Student: The target is the arginine repressor from Winkia: MGQVRPGTKAARRAAIAEIFASETIGSQSELRDALGARGITTTQATLSRDLVEMHATKVRNESGDYVYGLSTTRVVPGEVSTESGEVRLRRWSQDLVVAATAVAHQVVLRTPAGAAQLLASAIDGAMLEGVVGCVAGDDTVLIICVDPEQAEEVTQYLMNFAESRGTEN

The starting minibinder is: SDKAERLMEIVYDFALGGMPLTDNIIKSFKKLGEQMSKEDRKEFIKLLKKLLDELYEEEDEDEEMKKAKKAVKEILEFLEKYQ

The two are predicted to dock like this:
Amino acid sequence: MGQVRPGTKAARRAAIAEIFASETIGSQSELRDALGARGITTTQATLSRDLVEMHATKVRNESGDYVYGLSTTRVVPGEVSTESGEVRLRRWSQDLVVAATAVAHQVVLRTPAGAAQLLASAIDGAMLEGVVGCVAGDDTVLIICVDPEQAEEVTQYLMNFAESRGTEN
Amino acid sequence: SDKAERLMEIVYDFALGGMPLTDNIIKSFKKLGEQMSKEDRKEFIKLLKKLLDELYEEEDEDEEMKKAKKAVKEILEFLEKYQ
Repeated sequence: MGQVRPGTKAARRAAIAEIFASETIGSQSELRDALGARGITTTQATLSRDLVEMHATKVRNESGDYVYGLSTTRVVPGEVSTESGEVRLRRWSQDLVVAATAVAHQVVLRTPAGAAQLLASAIDGAMLEGVVGCVAGDDTVLIICVDPEQAEEVTQYLMNFAESRGTEN
Repeated sequence: SDKAERLMEIVYDFALGGMPLTDNIIKSFKKLGEQMSKEDRKEFIKLLKKLLDELYEEEDEDEEMKKAKKAVKEILEFLEKYQ
């Protein structure tokens, strides 16, 4: 009997990951329908919590539609990626990173006044390799990295996005 | 302008992309709009109106859509009064 069972958290989340990998899903309603087709029944509240805990986000695809994807694979700074979280961080950094400085295992980012929380949300969503986490104030984001080499790589990675914006003018 | 369009991409990520749309995030958009040049802010307001129209054209059935409409409307109303 080891069949998929409705309501099992692990089974539900595995199915969500499979659905995102194989289907184009643009809403939680569509996700519930896809789960239902696989014999899994859930509530909106449970599904919303699952998506937050799985770091699911929606990004614009080539057709211009917002579709769900997961950022569970760590993004390696310095490499170009199409992962949803890295694409978002790249775009947001062009407008939100005023300066970046590595200090030991830390990266100190400066933003426009009031924008630090936006940038920190993008950093969390990018799942950068070697980043433990970050804290945002009003115009400053502090990123904690695993070692000083990672802090330097993350700093350069983010500054490359910010410098690209400067050259477009 | 490129500045208004790039900020709108961030707004889209919260309104349609499932990023948590908190009061602090709404305040951040208000502050960023205040800091724009008058020309860029005018364009941002135009794009916000376009987004709000698109959100109302969707068959809005869930709470995420209701929150997005409310948030975009709040940002728009703030910036229009600021002008």

Tutor: Every structure and every effect on binding here is a computational prediction, not a measurement.

Student: What does Ile25→His on the binder do in the first round?

Tutor: It scores about level with the start, which remains the working design. In helix 2, isoleucine rests against the target's Gln117 and Leu118. Histidine keeps Leu118 but trades Gln117 for a hydrogen bond to Ser121. Target Arg88 also exchanges a salt bridge for a backbone hydrogen bond, so gains and losses may cancel.

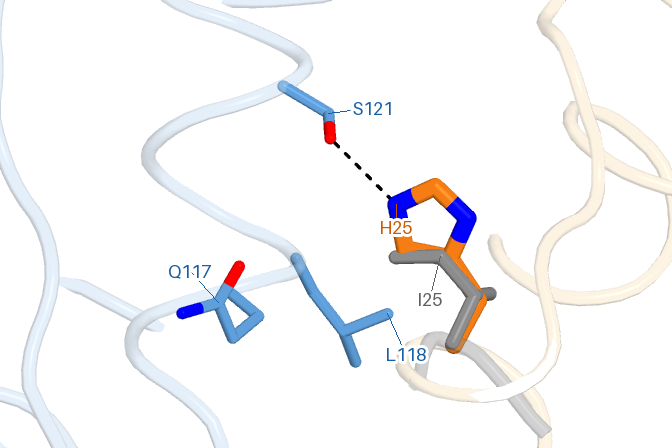
Ile25→His near target Gln117, Leu118 and Ser121, with the old side chain gray, the new orange and target residues blue. Here and below, any dashes link polar atoms that lie close in one sampled model; the text goes by what most predictions agree on, which may be fewer bonds.

Student: And Glu9→Met, in helix 1?

Tutor: The score hardly moves, so Glu9 stays. Its salt bridge to target Arg91 becomes a packing contact with the same residue, suggesting that this charge is dispensable.

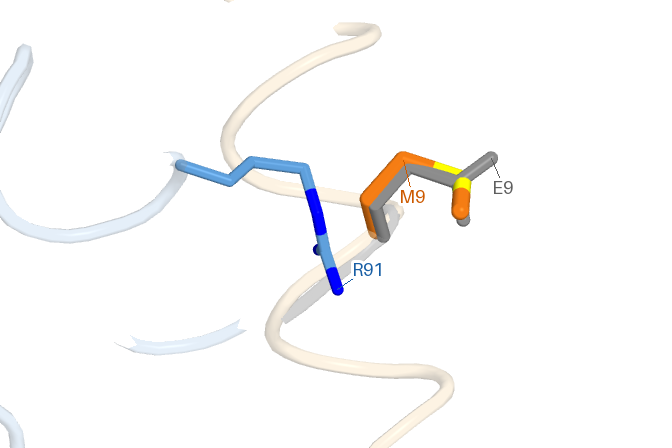
Glu9→Met beside target Arg91.

Student: What about Leu7→Ala with Phe14→Ile?

Tutor: The pair scores far below the working design, and the binder cannot be placed reliably. Leu7 has no steady target contact, while Phe14 lies against the target's Trp92 and Leu118. Losing that ring is a plausible cause, though shrinking Leu7 could also disturb the binder's fold.

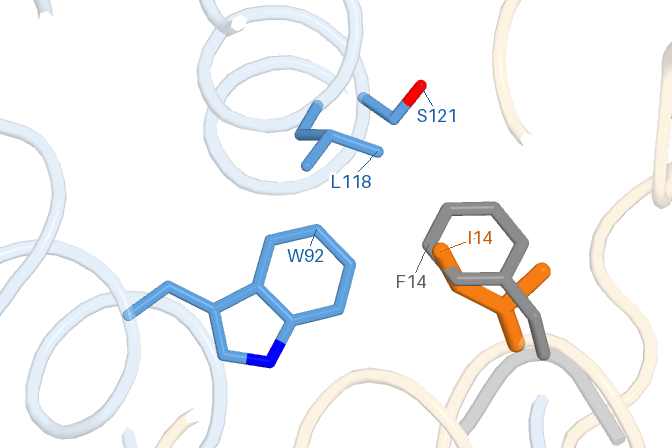
Phe14→Ile overlaid on the earlier pose, near target Trp92, Leu118 and Ser121.

Student: How does Asp13→Phe fare?

Tutor: It scores far below the working design, with no dependable binding arrangement. Asp13 forms salt bridges with the target's Arg88 and Arg91 and hydrogen-bonds to Trp92. Phenylalanine can do neither, and its bulk may fit poorly there.

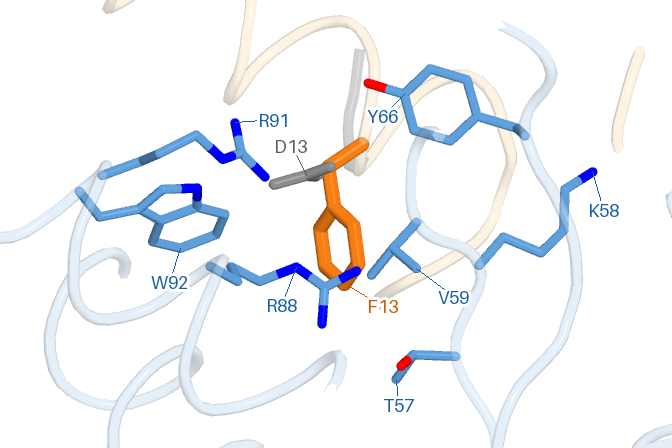
Asp13→Phe overlaid on the earlier pose, near target Arg88, Arg91 and Trp92.

Student: What happens with Asn24→Lys and Glu64→Ser?

Tutor: Together they score above the working design, and both are carried forward. Lys24 leans on target Gln117 as asparagine does, and position 64, in helix 4, has no lasting target contact either way. The contacts don't explain the gain, and neither mutation can be credited alone.

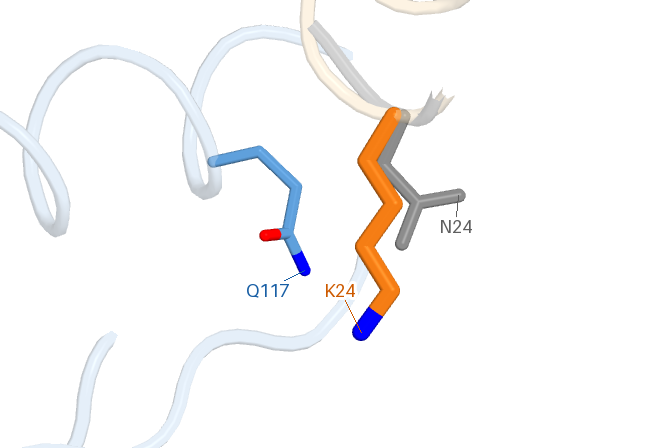
Asn24→Lys beside target Gln117.

Student: And Arg6→Gln?

Tutor: That scores below the new working design. Glutamine still touches target Asp95 but lacks arginine's salt bridge to it. The lost attraction seems to outweigh both the new contacts elsewhere and the removal of a positive charge near target Arg165.

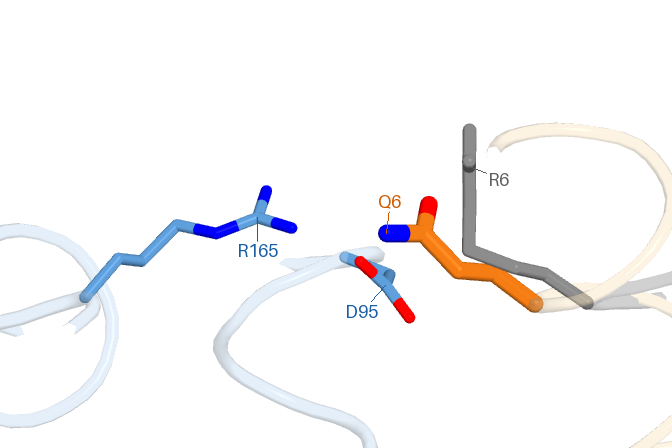
Arg6→Gln near target Asp95 and Arg165.

Student: What does Leu51→Ala do in helix 3?

Tutor: It scores below the working design. Leucine only grazes target Ala45, and alanine loses that touch. Elsewhere, binder Asp13 loses its salt bridge to target Arg88, while binder Glu54 gains one to Arg32. The cost may be indirect, perhaps through looser packing within the binder.

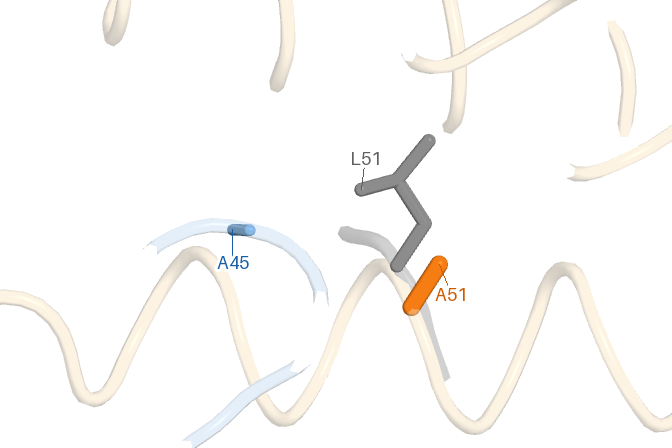
Leu51→Ala beside target Ala45.

Student: How about Glu9→Gln with Ile10→Thr?

Tutor: This round scores far below the working design and leaves the binder's placement uncertain. Glu9 now only brushes target Arg91, whereas Ile10 sits against target Trp92. Since position 9 tolerates methionine, suspicion falls on the smaller, more polar threonine, but the pair cannot prove it.

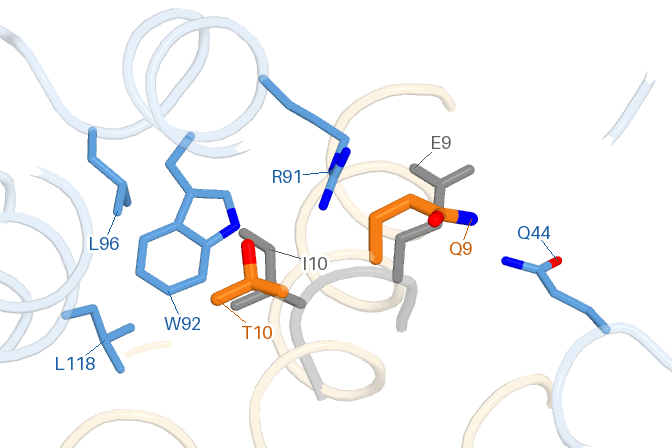
Ile10→Thr and Glu9→Gln near target Arg91, Trp92, Leu96 and Leu118.

Student: And Arg6→Lys?

Tutor: It roughly ties with the working design, so Arg6 stays. Lysine gives up the packing against target Asp95 but preserves the salt bridge. Glutamine does the reverse and scores lower, which suggests that the charge matters most.

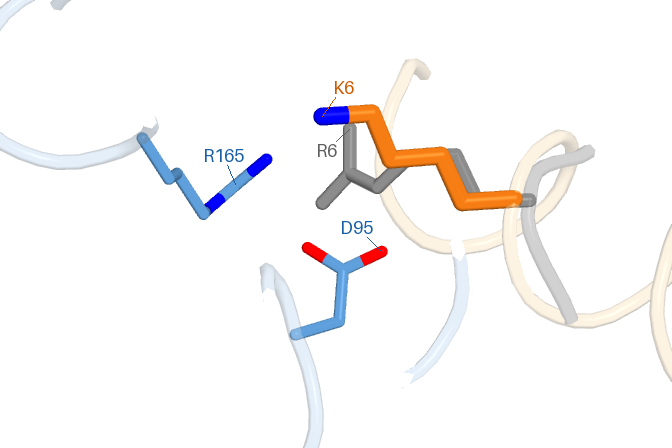
Arg6→Lys near target Asp95 and Arg165.

Student: What comes of Ile10→Tyr?

Tutor: It scores far above the working design and is kept. Where isoleucine reaches only the target's Trp92, tyrosine also reaches Leu96 and Leu118 and hydrogen-bonds to Asp95. A large ring with a polar tip appears to suit this hydrophobic patch with an acidic rim. The gain comes despite some lost contacts, including binder Asp13's salt bridge to target Arg88.

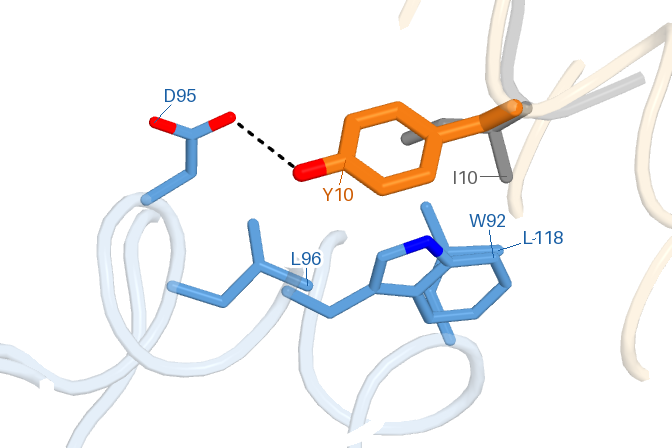
Ile10→Tyr among target Trp92, Asp95, Leu96 and Leu118.

Student: And Tyr10→Ala?

Tutor: Alanine scores far below the working design. It still touches the target's Trp92 but loses Leu96, Leu118 and the Asp95 hydrogen bond, and binder Asp13 stops hydrogen-bonding to Trp92. Salt bridges regained nearby apparently cannot substitute for filling this patch.

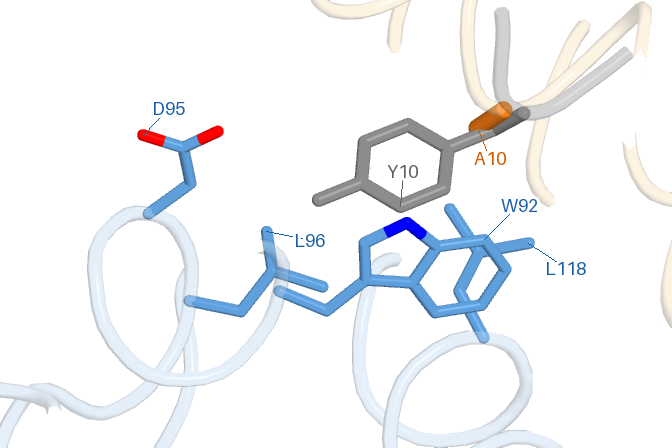
Tyr10→Ala among target Trp92, Asp95, Leu96 and Leu118.

Student: What about Tyr12→Phe with Ser28→Asn?

Tutor: They score far below the working design, without a trustworthy model of the complex. Tyr12 has no stable target contact, while Ser28, in helix 2, hydrogen-bonds to the backbone of target Gly114. That makes position 28 the likelier cause, though this round cannot separate them.

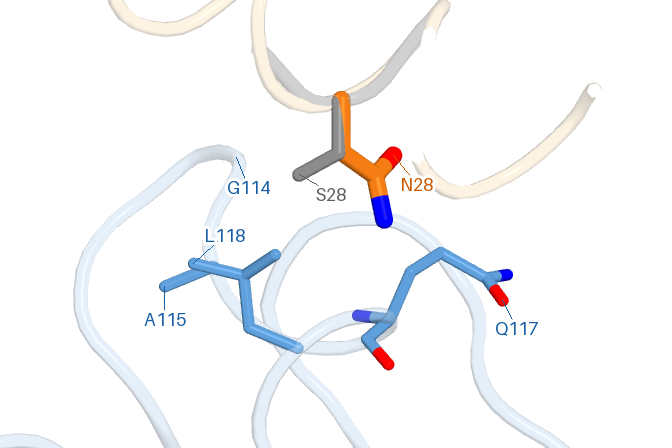
Ser28→Asn overlaid on the earlier pose, near target Gly114, Ala115, Gln117 and Leu118.

Student: How do Tyr12→Ser and Asp13→Gln compare?

Tutor: They score about even with the working design and are not adopted. Position 12 stays out of contact. Gln13 loses the salt bridge to target Arg91 and the hydrogen bond to Trp92, but still packs against that ring and hydrogen-bonds to Arg88. A neutral polar residue therefore seems acceptable here.

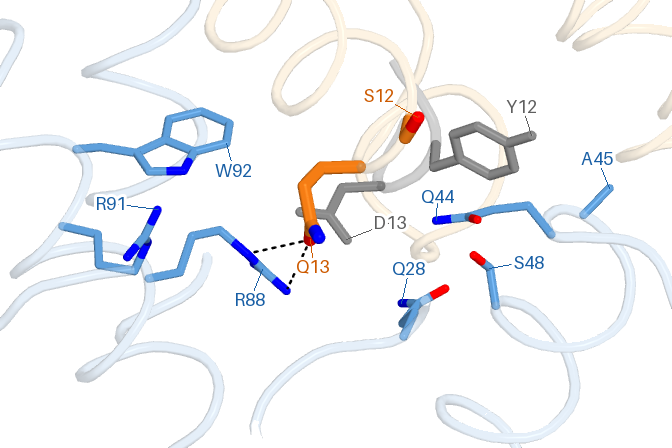
Asp13→Gln and Tyr12→Ser, with target residues including Arg88, Arg91 and Trp92.

Student: And Ser28→Asn alone?

Tutor: It scores far below the working design, again with no reliable placement, so this mutation suffices to explain the earlier pair's drop. Serine's small hydroxyl bonds to the target's loop backbone at Gly114, and asparagine is probably too large for so close an approach.

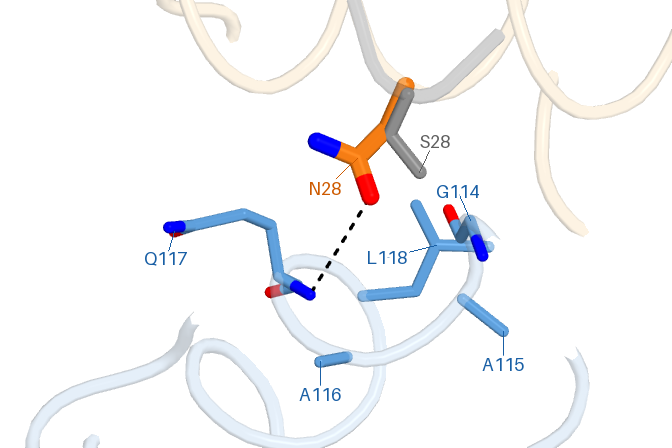
Ser28→Asn beside target Gly114 through Leu118.

Student: What do Asp13→Glu and Met36→Leu do?

Tutor: They score above the working design, and both are kept. The binder shifts, and Glu13 forms a salt bridge with target Arg88 instead of Arg91, resting on Trp92 without the hydrogen bond. Position 36, in a loop, makes no steady target contact before or after. The longer acid may help, but so might leucine, acting within the binder.

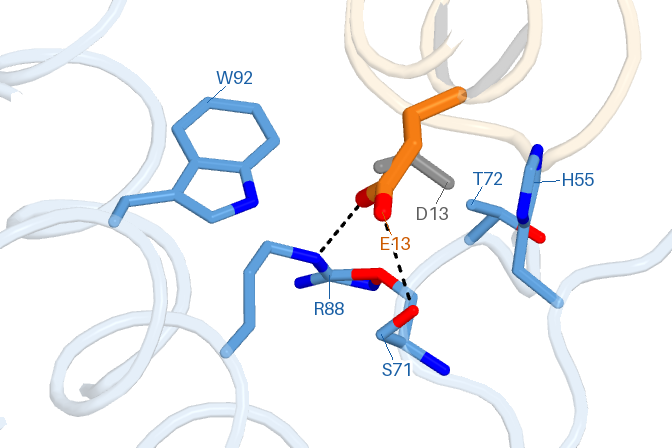
Asp13→Glu near target Arg88 and Trp92.

Student: And Glu13→Asp with Glu58→Trp?

Tutor: That combination scores below the working design and is dropped. Asp13 pairs with both target Arg88 and Arg91 and regains the Trp92 hydrogen bond, yet the binder shifts and its Lys31 stops packing against target Asp138. Loop position 58 stays off the target. This fits a preference for glutamate at 13, although Trp58 could be responsible.

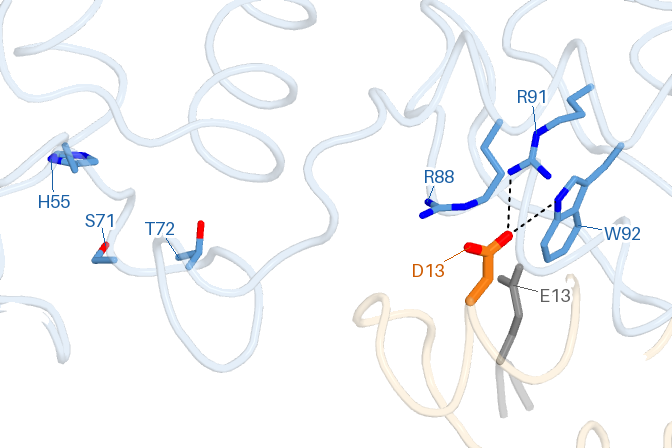
Glu13→Asp near target Arg88, Arg91 and Trp92.

Student: Which design is best overall?

Tutor: The one carrying Ile10→Tyr, Asp13→Glu, Asn24→Lys, Met36→Leu and Glu64→Ser. It scores far above the start, with a confidently predicted interface. Its sequence is: SDKAERLMEYVYEFALGGMPLTDKIIKSFKKLGEQLSKEDRKEFIKLLKKLLDELYEEEDEDESMKKAKKAVKEILEFLEKYQ

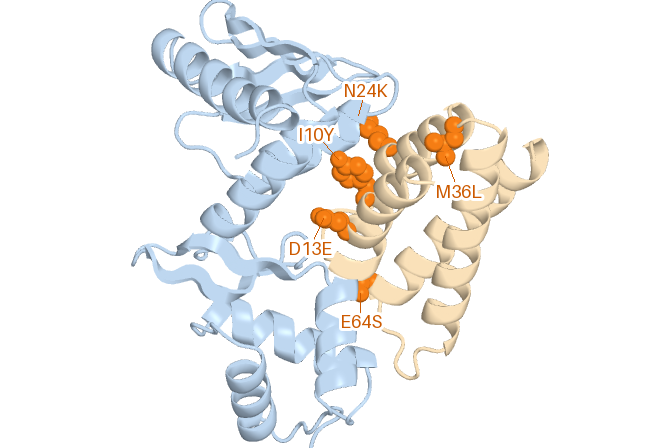
The final complex, with the target pale blue, the binder pale orange and side chains that differ from the start as orange spheres.

Student: So what does this target want from a binder?

Tutor: The predictions favor covering the target's Trp92, Leu96 and Leu118 with large nonpolar side chains. The clearest case is binder Tyr10, which also hydrogen-bonds to target Asp95. The binder's Phe14, Met19, Ile25, Phe29 and Leu32 complete that face, though position 25 tolerates histidine.

Around it, they favor a positive charge at position 6 for target Asp95, an acidic or polar residue at 13 near target Arg88, and a small serine at 28 against the Gly114 backbone. Binder Lys24, Lys31 and Gln35 meet target Gln117, Asp138 and the Ala113 backbone, respectively, but their separate contributions are untested.

They disfavor a small residue at 10, phenylalanine at 13, asparagine at 28 and losing the charge at 6. Trimming Leu51, or Leu7 and Phe14 together, also carries a predicted cost, so even a hydrophobic residue with little target contact can be worth keeping.